# Design review: a minibinder against a Glycomyces MarR regulator

The target was a MarR family transcriptional regulator from Glycomyces, possibly a single domain of the full protein. Its site spanned several helices and their adjoining loops, combining hydrophobic side chains, exposed backbone and charged residues.

Target sequence: MEQHTEERRALLEYVEQFAAILTASGMQRMSARVFTYILVDDAETYTAAEIAEGLSISLAAVSGAVRELLAGSLLAKGRRASTRADVYRLHDEDVWGSIMLDRSDFLDRYQQTALVGIDTLPAGPGRDRLVQTAAFMEFMKTEMSAMRTRWNERRRELSAAYEARRRDSDASR

Starting minibinder, 70 residues: SAAQFAFFFFYAMNILDNTDDDEIIERALSTLTRLAAKYSTSKDASARFLARLAAFFIEHFVERRRRRRR

Predicted complex (target, then binder):
């Protein structure tokens, strides 16, 4: 019991440190805390009540944070079969690759939206900026696909290297 | 850094694509505006490019939303 309380305290201290980095970079503070908690805690899925208890925050604060994180595609919503309760989990096991590199749907939608504007708006600086947007989206689709492939190859290698160094450090203690 | 900016750029863009909640949308627009301003003079060429792109999308999103409300 005392060991679990100290481990929980250390986890929550880390959550606050990581969440502060995300907040300084632009994420709303409560959303950063919820996301970081789910990222570093060991559970696969969470109810809103479990998040609220884990972070010692109100259900209202969790509700606001979860709505934002779902909209931002950092969390996914599911249902716990046994209770039919809504549960939340990370949207993708590869958080960084998914949000930064898996953007083909985004790029397609914004390219098509730009093409509509090019066809609709009068000639001028605004339409010219949409032309540049469409060209950029096409270029980025190719580049991000290539980067995602390289990241998938490197991700396993880098993770294994970090795990190997950690095991060596633990063994020498 | 460019990676941190890209992460928050795409996070905010996802929000704009995936919700009609005015309060969440306004916070996402505020974040994009602040990021665009912060990184517009960055030494990192990728960050400057994303800042220009963010400003461009903010302008077009606001215009489309204004037209829908009319």
């Amino acid at each position: 019991m005392e060991q679990h309380t100290e481990e929980r305290r250390a986890l929550l201290e880390y959550v606050e440190q990581f969440a502060a980095i995300l907040t300084a970079s632009g994420m709303q503070r409560m959303s950063a805390r919820v996301f970081t908690y789910i990222l570093v805690d060991d559970a696969e899925t969470y109810t809103a009540a479990e998040i609220a208890e884990g972070l010692s925050i109100s259900l209202a604060a969790v509700s606001g944070a979860v709505r934002e994180l779902l909209a931002g595609s950092l969390l996914a919503k599911g249902r716990r079969a046994s209770t039919r309760a809504d549960v939340y989990r990370l949207h993708d096991e590869d958080v960084w690759g998914s949000i930064m590199l898996d953007r083909s749907d985004f790029l397609d939608r914004y390219q098509q939206t730009a093409l509509v504007g090019i066809d609709t708006l009068p000639a001028g600086p605004g339409r010219d900026r949409l032309v540049q947007t469409a060209a950029f989206m096409e270029f980025m689709k190719t580049e991000m696909s290539a980067m995602r492939t390289r990241w998938n190859e490197r991700r396993r290698e880098l993770s294994a290297a970090y795990e190997a160094r950690r095991r060596d450090s633990d063994a020498s203690r | 850094s460019a990676a941190q900016f890209a992460f928050f750029f795409f996070y905010a863009m996802n929000i704009l694509d995936n919700t009609d909640d005015d309060e969440i949308i306004e916070r996402a627009l505020s974040t994009l505006t602040r990021l665009a301003a912060k990184y517009s003079t960055s030494k990192d060429a990728s960050a400057r490019f994303l800042a220009r792109l963010a400003a461009f999308f903010i302008e077009h999103f606001v215009e489309r939303r204004r037209r829908r409300r009319r």

All structures and outcomes described here were predicted by a structural model, and none was verified by measurement.

In the starting complex, the binder's first helix lay across target Met27, Leu74, Trp96, Ile99 and Met100 and ran past the backbone of target Ala71 and Gly72. The following loop and second helix met target Arg67 and Glu68, while the third helix reached target Tyr110, Phe136 and Met137.

A script chose the edits. Each mutant was made from, and compared with, the baseline, meaning the best design up to that point. Edited residues always belong to the binder, and the target's residues are labelled as such.

## The first helix and its neighbours

The first mutant changed Gln4 to Glu near the start of the first helix, where the glutamine had only grazed target Ile21 and Ser25. For this variant, binding was expected to be on par with the baseline's, and the edit was not kept. Glu4 formed a hydrogen bond to target Ser25, and binder Ala6 met target Met100. A hydrogen bond at the rim probably earned little, since water can satisfy the same groups.

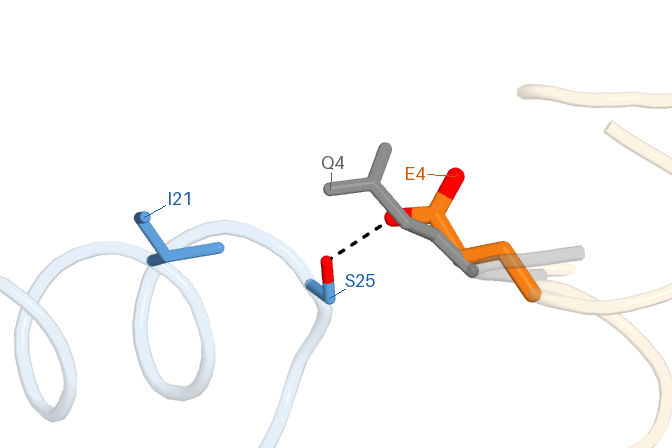
Gln4 to Glu beside target Ile21 and Ser25, with the old side chain in gray, the new one in orange and target residues in blue. The close-ups each come from a single predicted structure, whose polar contacts are dashed; only those that persist from model to model count as bonds in the text.

The next mutant combined Asn14 to Val, Ile24 to Thr, Arg27 to Tyr and Phe49 to Tyr. Asn14 had hydrogen-bonded to the target's Gly72 backbone and Arg103. Ile24 had rested against target Arg67 and Glu68, Arg27 had formed a salt bridge with that glutamate, and Phe49 had touched target Phe136. The note on this set: it weakened predicted affinity. No reliable bound arrangement emerged. Valine cannot make asparagine's side-chain hydrogen bonds and tyrosine lacks arginine's charge, so lost polar pairing was a plausible cause.

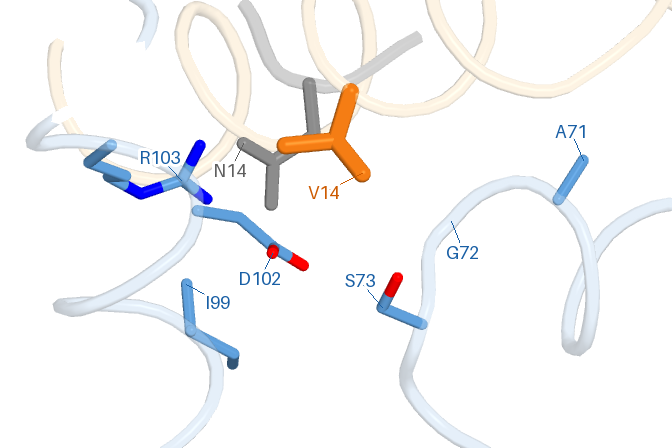
Asn14 to Val, with target Ala71, Gly72, Ser73 and Arg103.

Met13 to Phe and Ile15 to Asn came with His60 to Met and Arg64 to Gln. Met13 had lain against target Phe106 and Tyr110, and Ile15 against target Ala71 and Gly72, with a backbone hydrogen bond to the alanine. The other two, on the third helix, had no lasting contact. The model's guess was that these edits left binding about unchanged, and they were set aside. Phe13 kept both aromatic partners, Asn15 hydrogen-bonded to the target's Gly72 backbone instead, and Met60 reached target Tyr110. The mutant seemed to exchange contacts for others of similar worth.

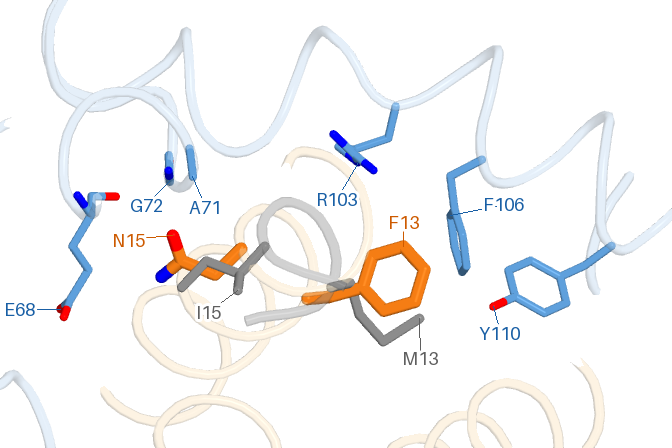
Ile15 to Asn and Met13 to Phe, with target Ala71, Gly72, Phe106 and Tyr110.

Another mutant carried Phe7 to Asn, Asp17 to Ser, Ile24 to Tyr and Arg27 to His. Phe7 had nestled among target Leu74, Trp96, Ile99 and Met100. Asp17 and Arg27 had paired with target Arg109 and Glu68 respectively, and Ile24 had leaned on target Arg67 and Glu68. With these edits installed, the design was predicted to be a far inferior binder. It could not be placed on the target with confidence. Putting a small polar amide in a hydrophobic pocket was a likely contributor, though the other edits could not be cleared.

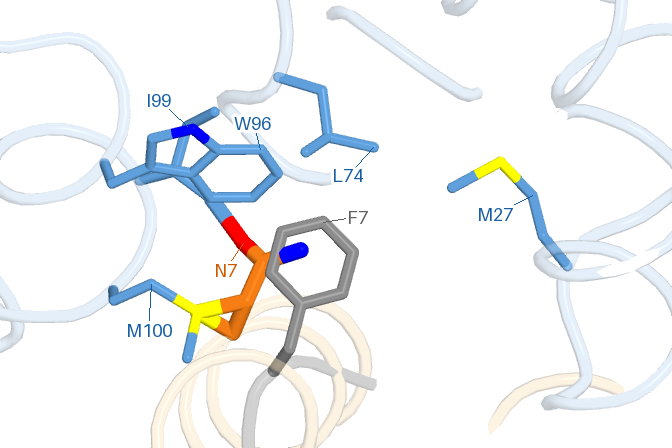
Phe7 to Asn, with target Leu74, Trp96, Ile99 and Met100.

## The third helix and the surface around target Tyr110

Glu59 to Trp altered a third-helix residue that had no persistent contact with the target. With this edit, the modelled binder gripped about the same, and the baseline stood. Trp59 found no partner either, and binder Met13 slipped off target Phe106. A large aromatic side chain apparently offered nothing where it did not engage the target.

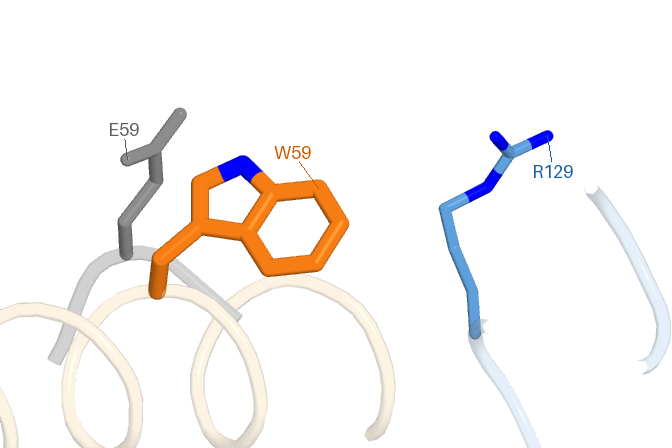
Glu59 to Trp, with target Arg129.

His60 to Met was then tried alone, replacing a histidine that had also stayed clear of the target. For this variant, expected binding was level with the baseline's, so histidine remained. Met60 again settled against target Tyr110, while binder Phe7 lost touch with target Met100. The gain and loss may have cancelled, or both may have been small.

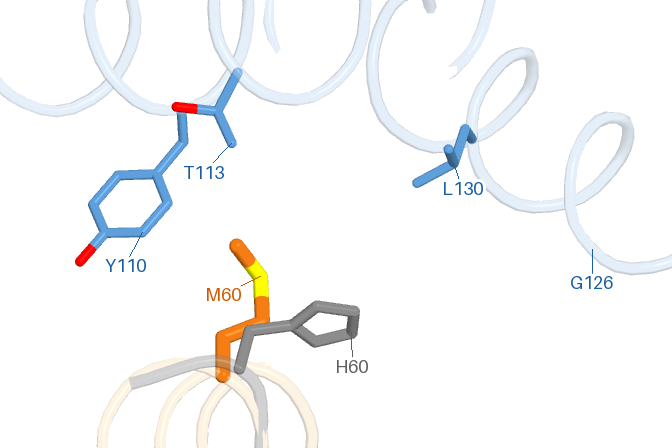
His60 to Met, with target Tyr110 and Thr113.

Met13 to Thr shortened the first-helix residue that faced target Phe106 and Tyr110. The note on this edit: it left predicted affinity essentially as it was, and was not adopted. Thr13 retained only the phenylalanine contact, while binder Ala6 and Phe10 picked up target Met100. Together with the earlier phenylalanine variant, this suggested that hydrophobic bulk at position 13 mattered little.

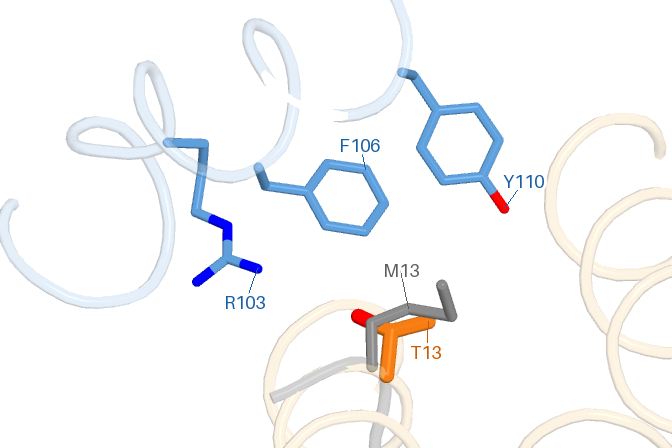
Met13 to Thr, with target Arg103, Phe106 and Tyr110.

Asp21 to Thr, in the loop, was joined by Leu53 to Val, Phe56 to Tyr and His60 to Gln. Asp21 had formed a salt bridge with target Arg67 and Leu53 had touched target Met137, while the other two lacked steady partners. The computed guess was that binding stayed much the same, and the baseline was retained. The salt bridge vanished, Val53 and Tyr56 both met target Tyr110, and Gln60 remained free. Either the bridge was worth little or the new packing made up for it.

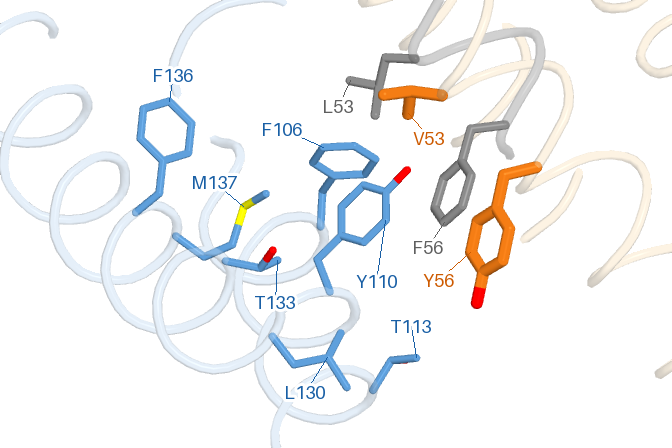
Phe56 to Tyr and Leu53 to Val, with target Phe106, Tyr110 and Met137.

## The aromatic face of the first helix

Tyr11 to Gln was combined with Arg27 to His, Phe56 to Tyr and Arg64 to Leu. Tyr11 had sat among target Met27, Glu68, Gly72, Leu74 and Ile99, hydrogen-bonding to the same glutamate that binder Arg27 paired with. Phe56 and Arg64 had made no regular contact. With these edits installed, the design was computed to be a much poorer binder, and its position on the target was uncertain. The likeliest explanation was the loss of the tyrosine ring together with changes to both polar partners of target Glu68.

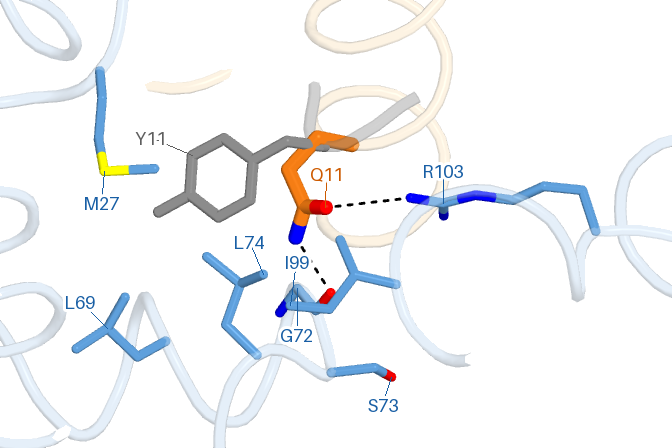
Tyr11 to Gln, with target Met27, Gly72, Leu74 and Ile99.

The following mutant changed Phe10 to Trp, Tyr11 to His, Ile24 to Trp and Glu59 to Gln. Phe10 had pressed against target Arg103, Phe106 and Met144, Tyr11 and Ile24 had both contacted target Glu68 and its surroundings, and Glu59 had been unengaged. With these edits, the binder was predicted to grip far worse. There was no dependable complex to inspect. The tryptophans may have crowded the interface, and histidine may have been too short to stand in for tyrosine.

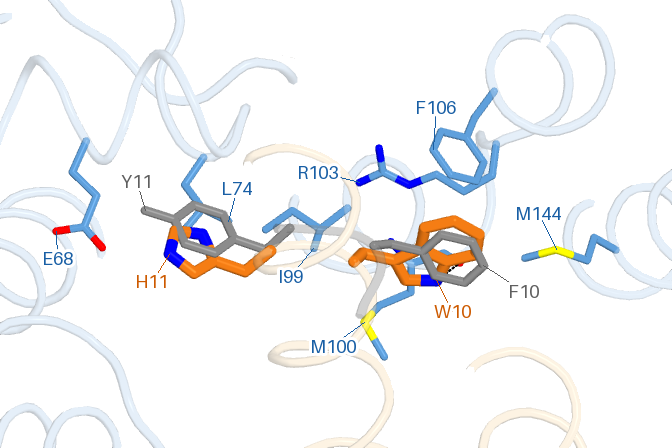
Tyr11 to His and Phe10 to Trp, with target Glu68, Leu74, Arg103 and Phe106.

Gln4 to Met, Phe8 to Tyr, Ile15 to Val and His60 to Glu came next. Gln4 had brushed target Ile21 and Ser25, Phe8 had covered target Leu22, Ser25 and Met27, Ile15 had lain on target Ala71 and Gly72, and His60 had lacked a partner. For this variant, binding was expected to be far stronger than the baseline's, and all four edits were carried into a new baseline.

Met4 now rested fully on target Ile21 and Ser25, and Tyr8 lay over target Ser25, Gly26 and Met27. Val15 preserved the isoleucine's contacts, and Glu60 just reached target Thr113. Binder Phe7 gained target Leu22 and binder Phe56 gained target Tyr110, although binder Tyr11 left target Ile99 and binder Thr31 lost its hydrogen bond to target Gly26. A better fit at the start of the first helix was a plausible reason, but no edit was isolated.

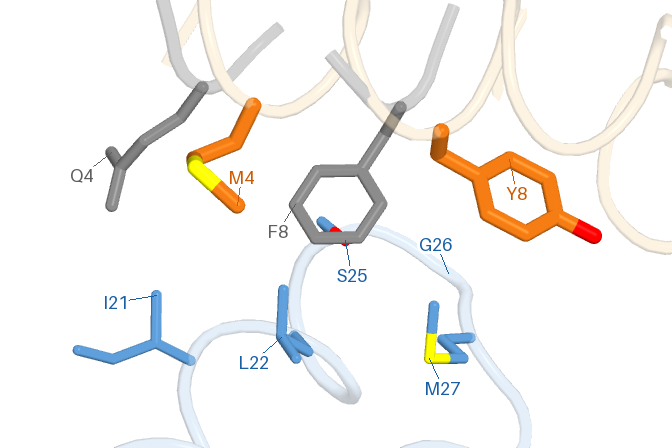
Phe8 to Tyr and Gln4 to Met, with target Ile21, Leu22, Ser25, Gly26 and Met27.

On that baseline, Phe10 to Met came with Asp21 to Arg, Leu35 to Val and Phe56 to Lys. Phe10 had contacted target Met100 and Arg103, Asp21 had paired with target Arg67, Leu35 had skimmed target Ser25 and Gly26, and Phe56 had met target Tyr110. The note on this set: it left computed affinity about where it was, and was not kept. Met10 lay against target Ile99 and Arg103, Lys56 still reached target Tyr110, and Arg21 sat beside target Arg67 despite their like charges. Flexible, hydrophobic methionine seemed an adequate substitute at position 10, and the loop's salt bridge again looked dispensable.

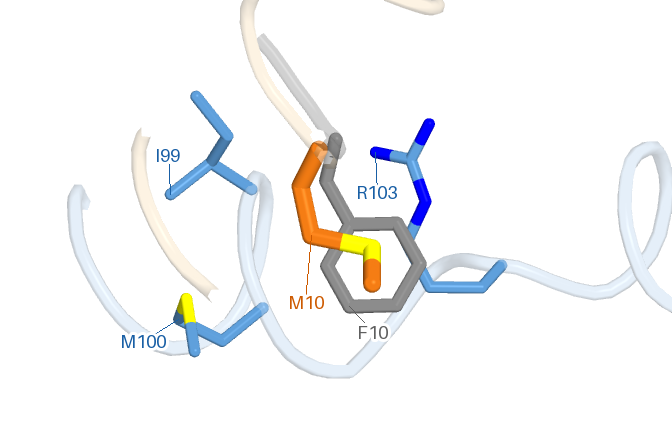
Phe10 to Met, with target Ile99, Met100 and Arg103.

Ala6 to Glu, Phe10 to Val, Val15 to Leu and Leu53 to Phe were made together. Ala6 and Leu53 had lightly touched target Met100 and Met137 respectively, Phe10 had covered target Met100 and Arg103, and Val15 had sat on target Ala71 and Gly72. The model's guess was that the combination weakened binding greatly. Val10 reached only the arginine, Leu15 lost the backbone hydrogen bond to target Ala71, and binder Ile24 left target Arg67. Valine may have been too short at position 10, and leucine may have shifted the helix. Closer contact between Phe53 and target Met137 evidently did not compensate.

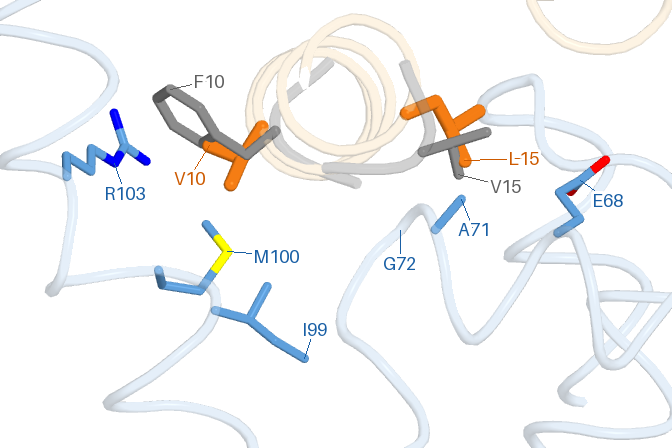
Val15 to Leu and Phe10 to Val, with target Ala71, Gly72, Met100 and Arg103.

Phe7 to Tyr was accompanied by Asp21 to Tyr, Ile24 to Gln and Glu60 to Ala. Phe7 had occupied the pocket of target Leu22, Met27, Trp96, Ile99 and Met100. Asp21 and Ile24 had both engaged target Arg67, and Glu60 had grazed target Thr113. With these edits, the modelled binder gripped much worse. Tyr7 lost target Leu22 and Met27, Tyr21 touched the arginine without a salt bridge, and Gln24 kept only target Glu68. Burying a hydroxyl in a nonpolar pocket can be costly, though the accompanying edits may have shared the blame.

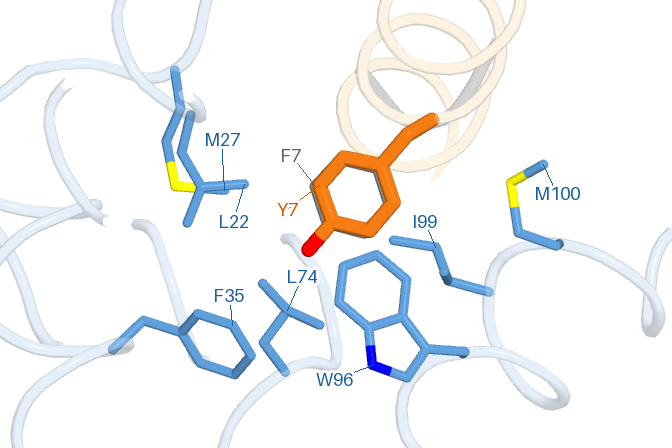
Phe7 to Tyr, with target Leu22, Met27, Trp96, Ile99 and Met100.

Another mutant joined Met4 to Leu, Tyr11 to Asn, Phe49 to Ile and Leu53 to Phe. Met4 had covered target Ile21 and Ser25, and Tyr11 had hydrogen-bonded to target Glu68 amid target Met27, Leu69, Gly72 and Leu74. Phe49 and Leu53 had brushed target Phe136 and Met137 respectively. With these edits installed, the design was predicted to be a markedly inferior binder. Asn11 made only glancing contacts, Leu4 lost target Ser25, Ile49 disengaged, and binder Val15 lost its hydrogen bond to target Ala71. As with glutamine and histidine, a smaller polar residue probably failed to fill the tyrosine's place.

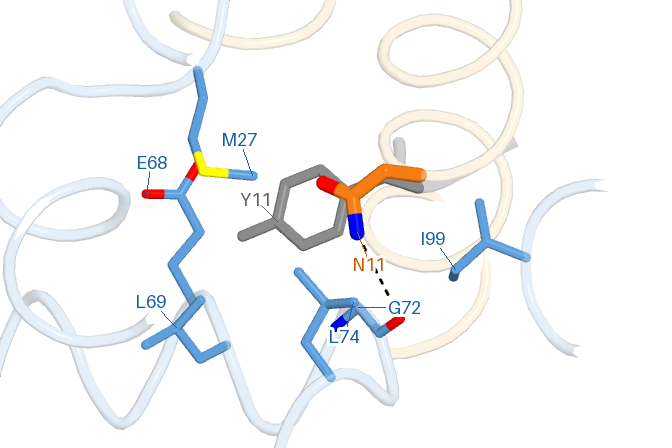
Tyr11 to Asn, with target Met27, Glu68, Gly72 and Leu74.

Phe7 to Trp, Tyr8 to Asn, Met13 to Val and Val15 to Ser all fell on the first helix. Phe7 had filled its pocket, Tyr8 had spanned target Ser25 through Met27, Met13 had touched target Phe106, and Val15 had covered target Ala71 and Gly72. For this variant, binding was expected to be far weaker than the baseline's. Trp7 traded target Leu22, Met27 and Trp96 for target Leu74 and Val95. Asn8 held only target Ser25, Ser15 lost target Gly72, and binder Tyr11 parted from target Glu68. An oversized ring beside a shrunken neighbour may have reseated the helix.

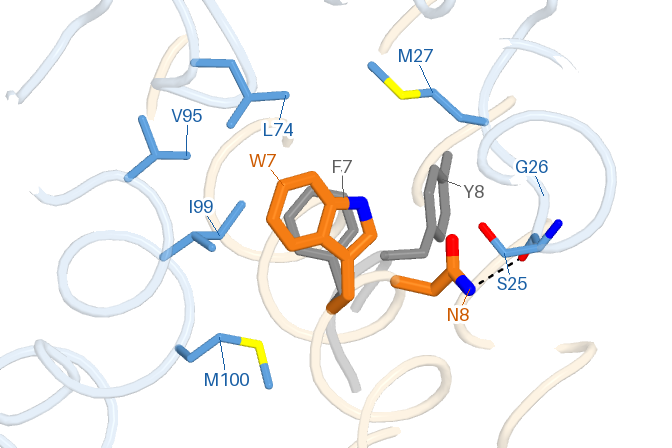
Phe7 to Trp and Tyr8 to Asn, with target Ser25, Met27, Leu74 and Val95.

## The surface around target Arg103

Phe10 to Gln and Asn14 to Thr came with Ile24 to Arg and Arg52 to Met. Phe10 had rested on target Met100 and Arg103, and Asn14 had linked that arginine to the target's Gly72 backbone through hydrogen bonds. Ile24 had adjoined target Arg67 and Glu68, while Arg52 had no stable partner. The note on this set: it sharply weakened predicted affinity. Gln10 lost target Met100, Thr14 made neither hydrogen bond, and Arg24 placed a positive charge near target Arg67, whose salt bridge with binder Asp21 broke. Lost packing, lost hydrogen bonds and repulsion could each have contributed.

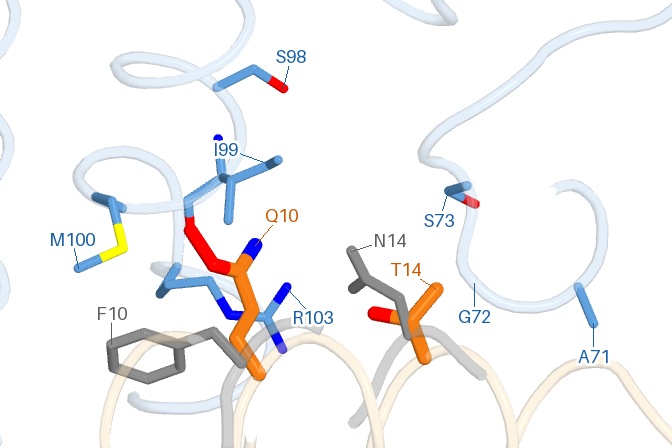
Asn14 to Thr and Phe10 to Gln, with target Gly72, Ser73, Met100 and Arg103.

Met13 to Gln was a single edit to a residue that had leaned on target Phe106. The computed guess was that it strengthened binding, and the mutant became the baseline. Gln13 kept that contact and added a hydrogen bond to target Arg103. Binder Phe10 gained a backbone hydrogen bond to the same arginine and contact with target Ile99, while binder Asp17 lost its salt bridge to target Arg109 and binder Phe7 left target Met27. Glutamine probably helped by combining methionine's reach with a polar tip, which phenylalanine, threonine and valine could not do.

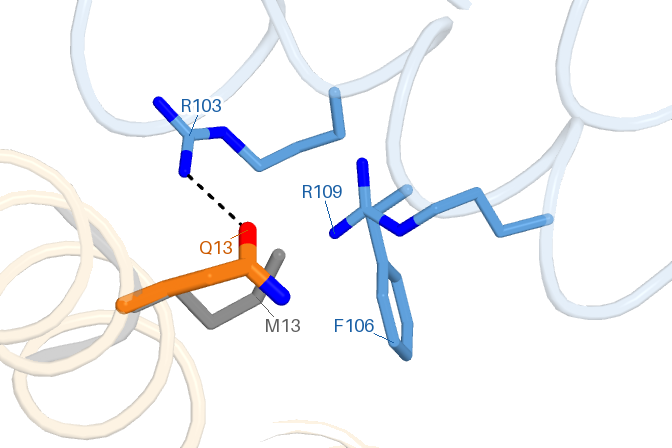
Met13 to Gln, with target Arg103, Phe106 and Arg109.

## The interface as a whole

The best design carried Gln4 to Met, Phe8 to Tyr, Met13 to Gln, Ile15 to Val and His60 to Glu. It was predicted to bind far better than the starting design, and its interface was modelled with confidence.

Final sequence: SAAMFAFYFFYAQNVLDNTDDDEIIERALSTLTRLAAKYSTSKDASARFLARLAAFFIEEFVERRRRRRR

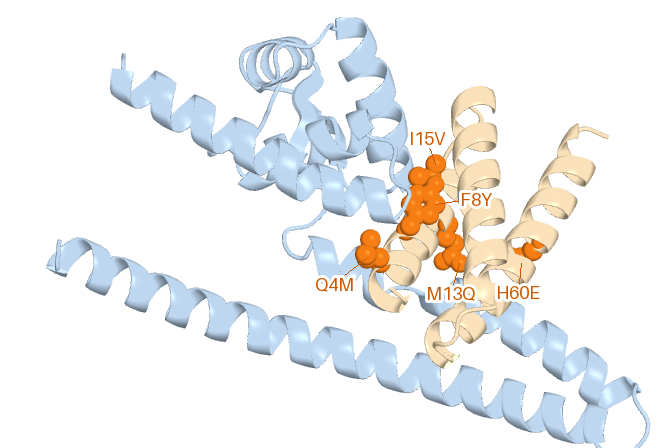
The whole final complex, with the target in pale blue, the binder in pale orange and side chains that differ from the start as orange spheres.

The predictions favored an interface carried by the binder's first helix. Phenylalanine at position 7 suited the pocket of target Leu22, Trp96, Ile99 and Met100, and tyrosine at 11 supplied both a ring and a hydrogen bond to target Glu68. Position 10 appeared to need a hydrophobic side chain with the reach of phenylalanine or methionine. Beside these, the amides of Gln13 and Asn14 engaged target Arg103, with Asn14 also bonding to the target's Gly72 backbone. Met4, Tyr8, Val15 and Glu60 were favored as a group, and Glu60 paired with target Arg109 in the final complex. Only Gln13 showed a predicted benefit in isolation.

The predictions disfavored mutants with polar or larger residues at binder position 7, smaller polar residues at 11, tryptophan, valine or glutamine at 10, or any tested replacement of Asn14 or Ile24. Those edits always came in combinations, so their individual costs remained inferences. Extra third-helix packing against target Tyr110 brought no clear predicted gain by itself, and the salt bridges from binder Asp17 and Asp21 appeared expendable as long as the first helix kept its hydrophobic fit and neighbouring hydrogen bonds.